Biochemist: The target is the lipocalin-like domain-containing protein from Avrilella dinanensis.

Target sequence: MKKIFWLLMLTPLVWSCSSDDDNNSDKSELIDTKWSPEKVVPVLPFIGENEDYAQYYPHQSGCDKDYLFFLDQGEMKTYVHEPNCEVTEQVQSWEESGSTITVEYMGYNITGEVSSSTGNQMIIESDISEYAELINIYYPGIPIPEGSKMKLYLNKLNN

Starting minibinder: NLSQKEIIQILAGSFLLIIFYGEKLQKALEKAKNPSLKDMHQFLKDIEKEGFKAALEKFEKRVQ

Co-folded model of the target and the binder:
Amino acid sequence: MKKIFWLLMLTPLVWSCSSDDDNNSDKSELIDTKWSPEKVVPVLPFIGENEDYAQYYPHQSGCDKDYLFFLDQGEMKTYVHEPNCEVTEQVQSWEESGSTITVEYMGYNITGEVSSSTGNQMIIESDISEYAELINIYYPGIPIPEGSKMKLYLNKLNN
Amino acid sequence: NLSQKEIIQILAGSFLLIIFYGEKLQKALEKAKNPSLKDMHQFLKDIEKEGFKAALEKFEKRVQ
Repeated sequence: MKKIFWLLMLTPLVWSCSSDDDNNSDKSELIDTKWSPEKVVPVLPFIGENEDYAQYYPHQSGCDKDYLFFLDQGEMKTYVHEPNCEVTEQVQSWEESGSTITVEYMGYNITGEVSSSTGNQMIIESDISEYAELINIYYPGIPIPEGSKMKLYLNKLNN
Repeated sequence: NLSQKEIIQILAGSFLLIIFYGEKLQKALEKAKNPSLKDMHQFLKDIEKEGFKAALEKFEKRVQ
């Protein structure tokens, strides 16, 4: 069975299924794009975004920037530079539904909402409490402020 | 023992570390014997100042 046969079967479904037009454009825009982390800024209940608490991504001095690389078939890679500027990578699965991005990490799902997307910047907002189990693996008993969110600031890299 | 600001900084910094360094961080924590939140906060500071590898060496010495 070829993927071309699958395309022929989908043609009538696509015209009858309006969700493809609504849902697929954002997914295809991320595939083959590279995004470098700038910072994470907490969003506190009743106060909002607080830059005083921001944590900037520690790119390796003297090297190119670290980045996320969104790939086809639900694969995402992270590229990290070592002090000698050699690159190591990690592989995760990802999916997109509307403006929601989900990355599977160590058997846990981390879900974020794309709250801003320009040609050069993407901001993804996550509720910290949604992945409290993952956080507690690294930081057992850390108090997680209810209603707290984190904004991940990503800058697009040129290919 | 830690202030609200320090806790929030740990949460924000760990979000970045989990995404980009998760496997390396997990391996480091498996070797560590019950690191405190202060040890983790210092680790984040050291990462920012010196990078992950140098910070990890200091962290491992601190927590044995």

Structural biologist: All the structures and binding outcomes here are predictions, with no measurements behind them.

Biochemist: What happens on changing binder phenylalanine 20 to leucine?

Structural biologist: It is predicted to destabilize the complex greatly. Phe20, in the binder's first helix, nestles among target Pro37, Tyr57, Asp66, Tyr67, Leu68, Thr78 and Val80. With leucine, no reliable binding arrangement emerges, perhaps because it cannot fill that pocket as a flat ring does. The starting design remains the parent.

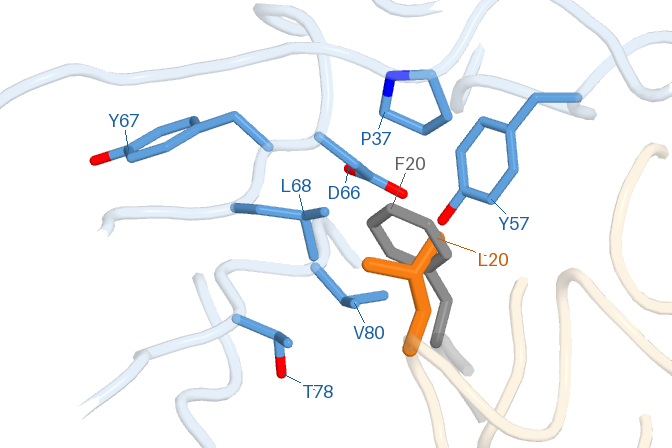
Phenylalanine 20 to leucine, with the old side chain gray, the new one orange, and target residues including Tyr57 and Val80 blue. Here and below, any dashes link polar atoms that lie close in one sampled model; only those that persist from model to model count as bonds in the text.

Biochemist: And alanine 12 to glycine?

Structural biologist: That is expected to reduce affinity, so alanine stays. Its methyl group, also on the first helix, meets target Val40, Gln55 and Met150, whereas glycine only grazes Val40 and Met150. Glycine's flexibility may weaken the helix too.

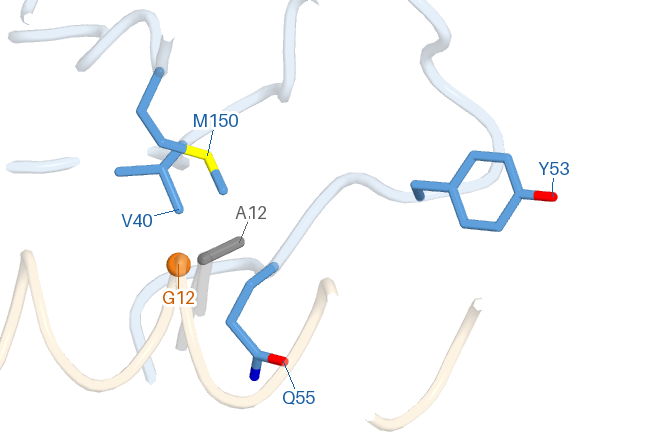
Alanine 12 to glycine, with target Val40, Gln55 and Met150.

Biochemist: What about leucine 11 to glycine together with phenylalanine 20 to isoleucine?

Structural biologist: The predicted effect is strongly negative, and neither is kept. The variant gives up both the aromatic ring and a leucine that rests against target Ile135 and Ile142, and it cannot be placed on the target with confidence. Either loss could be responsible.

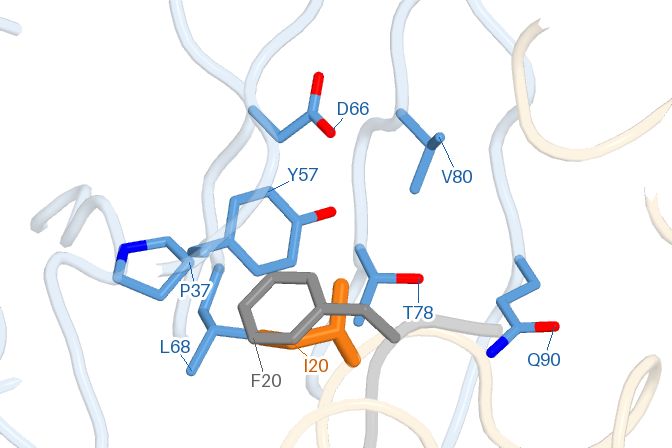
Phenylalanine 20 to isoleucine, with target Pro37, Tyr57 and Leu68.

Biochemist: How about tyrosine 21 to leucine with leucine 25 to glutamate?

Structural biologist: This variant is predicted to bind far more weakly, so the parent stands. In its first helix, Tyr21 touches target Tyr57 and Val80, and Leu25 lies against target Tyr138. The variant has no dependable bound structure. Removing a ring or putting charge on a hydrophobic contact could each be costly.

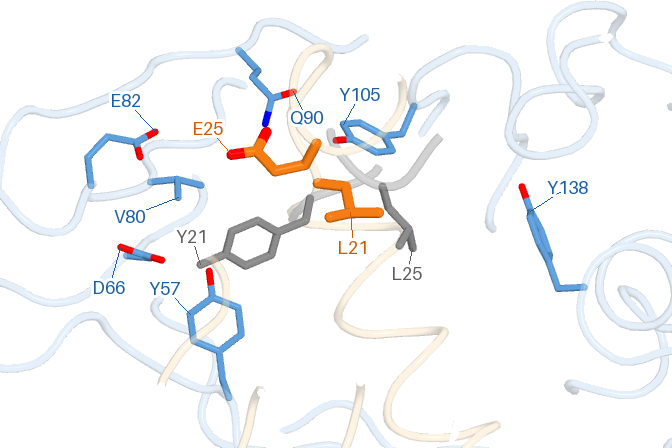
Tyrosine 21 to leucine and leucine 25 to glutamate, with target Tyr57, Val80 and Tyr138.

Biochemist: What does leucine 16 to methionine do?

Structural biologist: It is predicted to stabilize the complex, and this variant becomes the parent. Midway along the first helix, leucine contacts target Val40 and Tyr57. Methionine keeps both and adds Lys39, Gln55 and Tyr56. Its longer, unbranched chain probably follows this surface more closely.

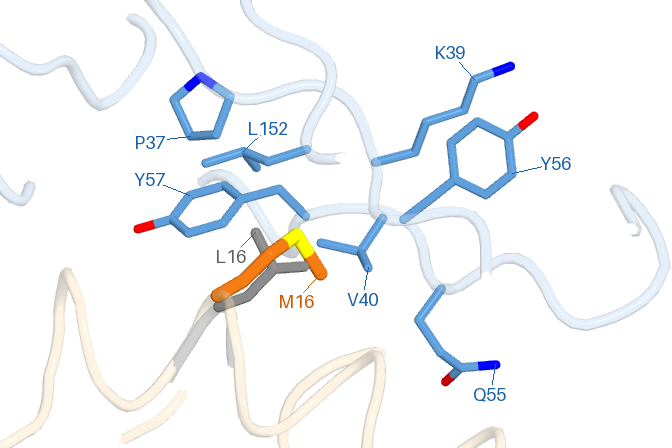
Leucine 16 to methionine, with target Lys39, Val40, Gln55, Tyr56 and Tyr57.

Biochemist: With Met16 in place, how does phenylalanine 20 to leucine fare?

Structural biologist: It is again expected to reduce affinity sharply, and is dropped. No convincing bound arrangement appears, so methionine's wider reach apparently cannot make up for taking the ring out of its pocket.

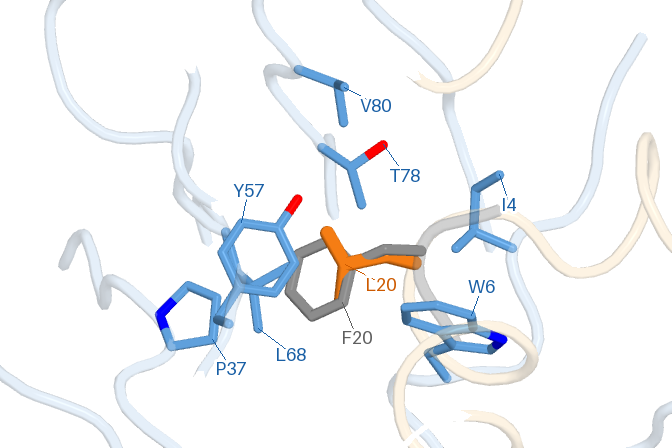
Phenylalanine 20 to leucine, with target Pro37, Tyr57, Leu68 and Val80.

Biochemist: And glutamate 23 to methionine?

Structural biologist: The predicted effect is negative, so glutamate stays. In the first helix, Glu23 only brushes target Gln90. Met23 forms a hydrogen bond to target Tyr105, but through its backbone, so the hydrophobic side chain seems to earn little. Binder Leu11 also trades target Ile135 and Pro145 for Ile144.

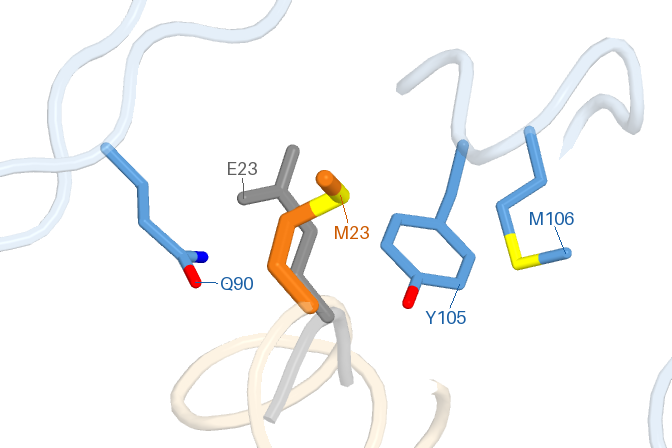
Glutamate 23 to methionine, with target Gln90, Tyr105 and Met106.

Biochemist: What about lysine 53 to tryptophan?

Structural biologist: This variant is predicted to bind more tightly and becomes the parent. From the third helix, lysine contacts target Pro83. Tryptophan retains that contact, lies against Glu82 and hydrogen-bonds to the backbone of His81. An indole offers both a broad face and a hydrogen-bond donor, which may suit this end of a target strand.

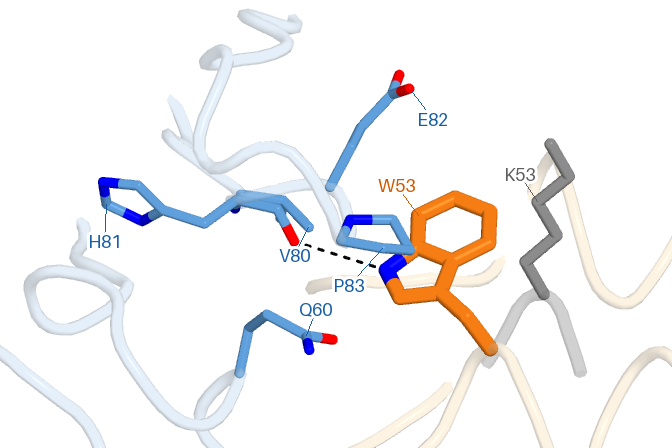
Lysine 53 to tryptophan, with target His81, Glu82 and Pro83.

Biochemist: How does phenylalanine 20 to arginine compare?

Structural biologist: It is predicted to destabilize the complex severely, and is discarded. Arginine makes a salt bridge with target Asp66 and hydrogen bonds to Tyr57 and the backbones of Pro58 and His81. However, it loses the ring's packing against Pro37, Tyr67 and Leu68. The polar bonds apparently fail to repay that loss.

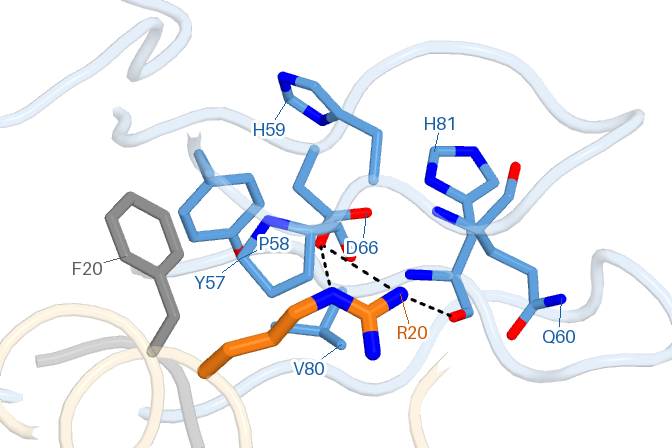
Phenylalanine 20 to arginine, with target Tyr57, Pro58, Asp66 and His81.

Biochemist: And alanine 12 to isoleucine combined with serine 14 to isoleucine?

Structural biologist: Together they are expected to enhance affinity, and both join the parent. Ile12 keeps alanine's current partners, target Val40, Pro42, Gln55 and Met150, and adds Ala54. On the same helix, Ile14 gives up serine's hydrogen bond to target Tyr139 and settles against Tyr138. Greater hydrophobic coverage is a plausible reason, though neither mutation can be credited alone.

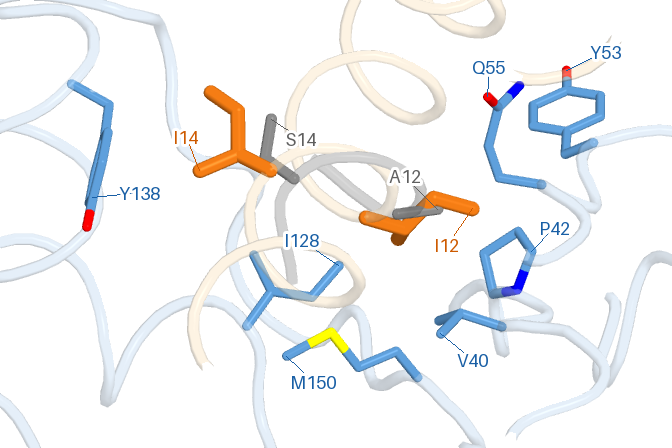
Alanine 12 to isoleucine and serine 14 to isoleucine, with target Val40, Pro42, Tyr138 and Met150.

Biochemist: What comes of phenylalanine 20 to valine with leucine 44 to tyrosine?

Structural biologist: The predicted effect is strongly negative, leaving the parent unchanged. Valine keeps packing only against target Tyr57, with a backbone hydrogen bond to Thr78. In the binder's second helix, Tyr44 leans on target Gln55, which leucine scarcely reaches. An underfilled pocket at position 20 is the likelier cause, but the pair leaves that unproven.

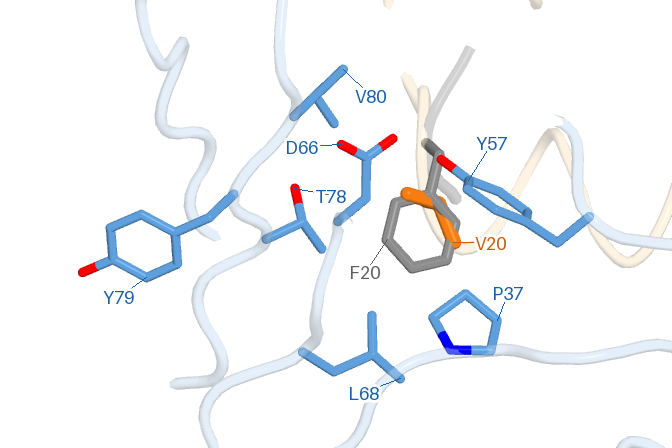
Phenylalanine 20 to valine, with target Tyr57, Thr78 and Val80.

Biochemist: What about leucine 29 to phenylalanine?

Structural biologist: That variant is predicted to bind much more weakly, so leucine stays. Late in the first helix, either side chain contacts target Tyr138. Elsewhere, binder Met16 loses target Tyr56 while binder Tyr21 gains target Tyr57 and Asp66. The bulkier ring may shift the helix, but these contacts do not explain so large a drop.

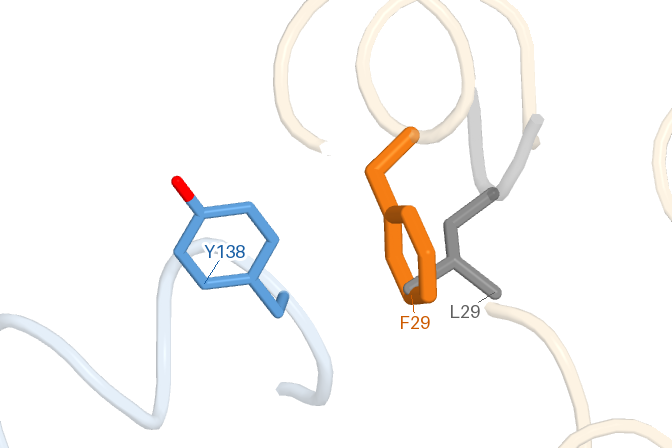
Leucine 29 to phenylalanine, with target Tyr138.

Biochemist: And binder leucine 44 to serine?

Structural biologist: It is expected to reduce affinity and is not kept. Both residues only skim target Gln55, so direct contact offers little explanation. Serine favors helices less than leucine does and might support the binder's fold less well.

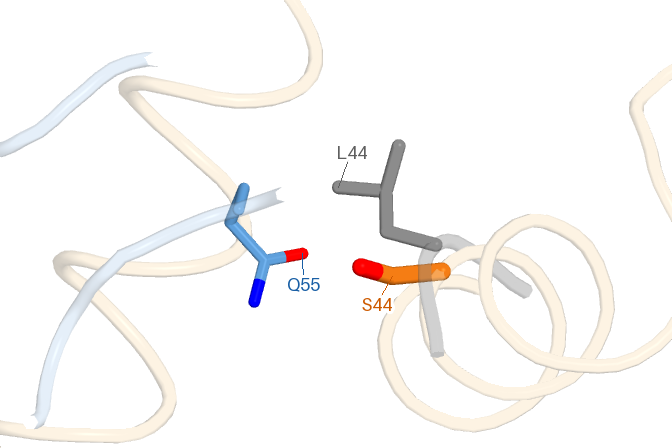
Leucine 44 to serine, with target Gln55.

Biochemist: What does isoleucine 14 to threonine do?

Structural biologist: It is predicted to destabilize the complex, so isoleucine remains. Threonine still touches target Tyr138 and adds a hydrogen bond to Tyr139, but binder Gly22 loses its backbone hydrogen bond to Tyr138. This position may prefer nonpolar bulk to a hydroxyl, which would also fit the earlier replacement of serine.

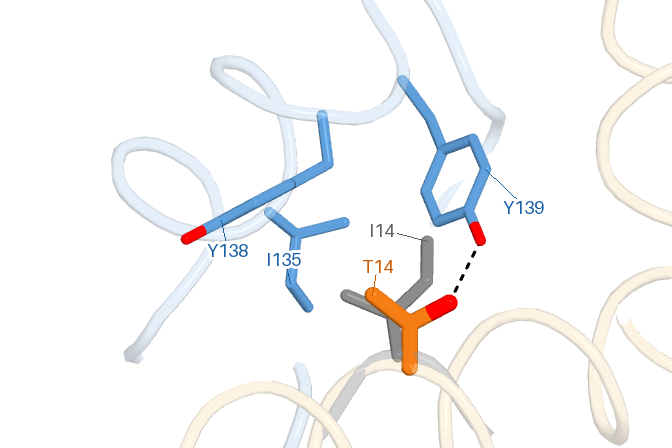
Isoleucine 14 to threonine, with target Ile135, Tyr138 and Tyr139.

Biochemist: How about isoleucine 8 to valine?

Structural biologist: The predicted effect is positive, making this the parent. Early in the first helix, isoleucine contacts target Pro42 and Tyr53. Valine keeps both and also meets target Leu44, suggesting that the smaller side chain seats more snugly. Binder Lys24 also gains a salt bridge with target Glu82.

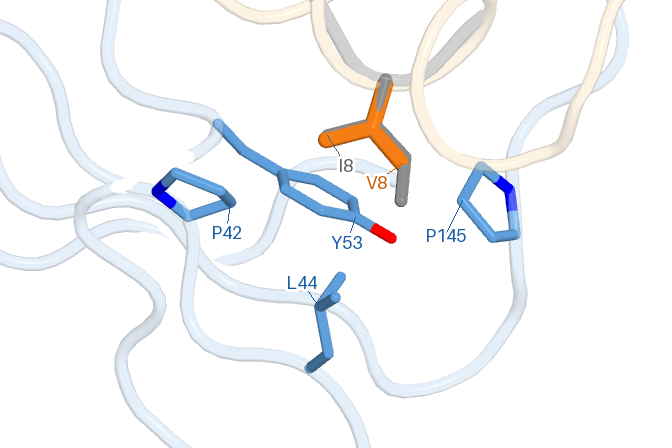
Isoleucine 8 to valine, with target Pro42, Leu44 and Tyr53.

Biochemist: And phenylalanine 20 to tyrosine?

Structural biologist: It is expected to reduce affinity greatly, so phenylalanine stays. Tyrosine touches the same target residues, so the pocket contacts do not explain the result. Its hydroxyl may crowd the site or become buried without a hydrogen-bond partner.

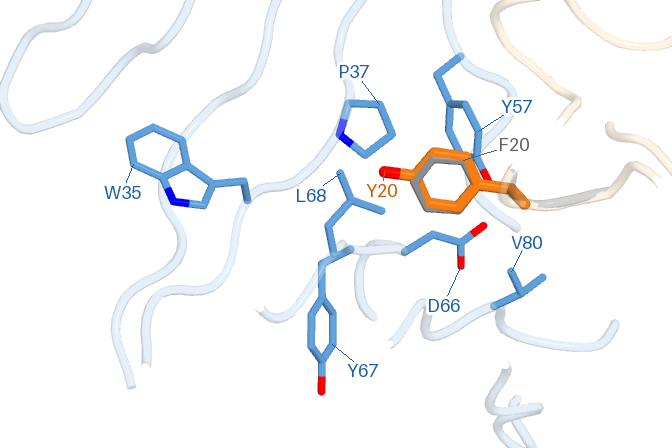
Phenylalanine 20 to tyrosine, with target Pro37, Tyr57, Asp66 and Leu68.

Biochemist: Which design comes out best overall?

Structural biologist: The one combining isoleucine 8 to valine, alanine 12 to isoleucine, serine 14 to isoleucine, leucine 16 to methionine and lysine 53 to tryptophan. It is predicted to bind far more tightly than the starting design, with a confidently modelled interface.

Its sequence: NLSQKEIVQILIGIFMLIIFYGEKLQKALEKAKNPSLKDMHQFLKDIEKEGFWAALEKFEKRVQ

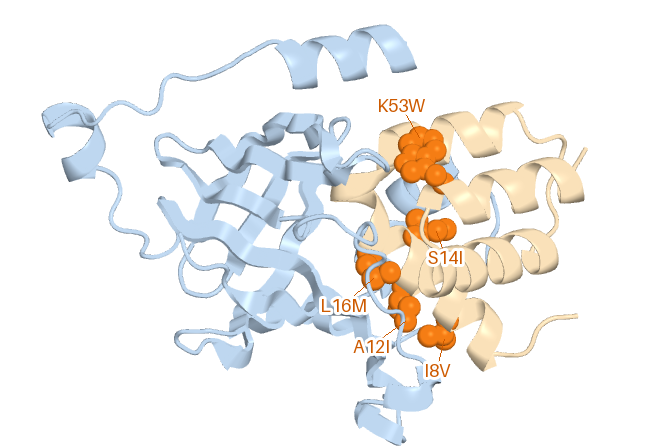
The final complex, with the target pale blue, the binder pale orange, and side chains that differ from the start as orange spheres.

Biochemist: So what does this target want from a binder?

Structural biologist: The predictions favor a largely hydrophobic first helix, anchored by Phe20 in the pocket around target Pro37, Tyr57 and Leu68. Along that helix they favor compact valine at 8, flexible methionine at 16, and isoleucines at 12 and 14, with leucine at 29 against target Tyr138. Binder Leu11, Tyr21 and Leu25 also line the interface, though their individual importance is unresolved. On the third helix, they favor tryptophan at 53 beside target Glu82 and Pro83.

They argue most consistently against replacing Phe20, even with tyrosine. They also disfavor glycine at 12, threonine at 14, methionine at 23, phenylalanine at 29 and serine at 44. At positions 14 and 20, a well-fitting nonpolar side chain appears to be worth more than added hydrogen bonds.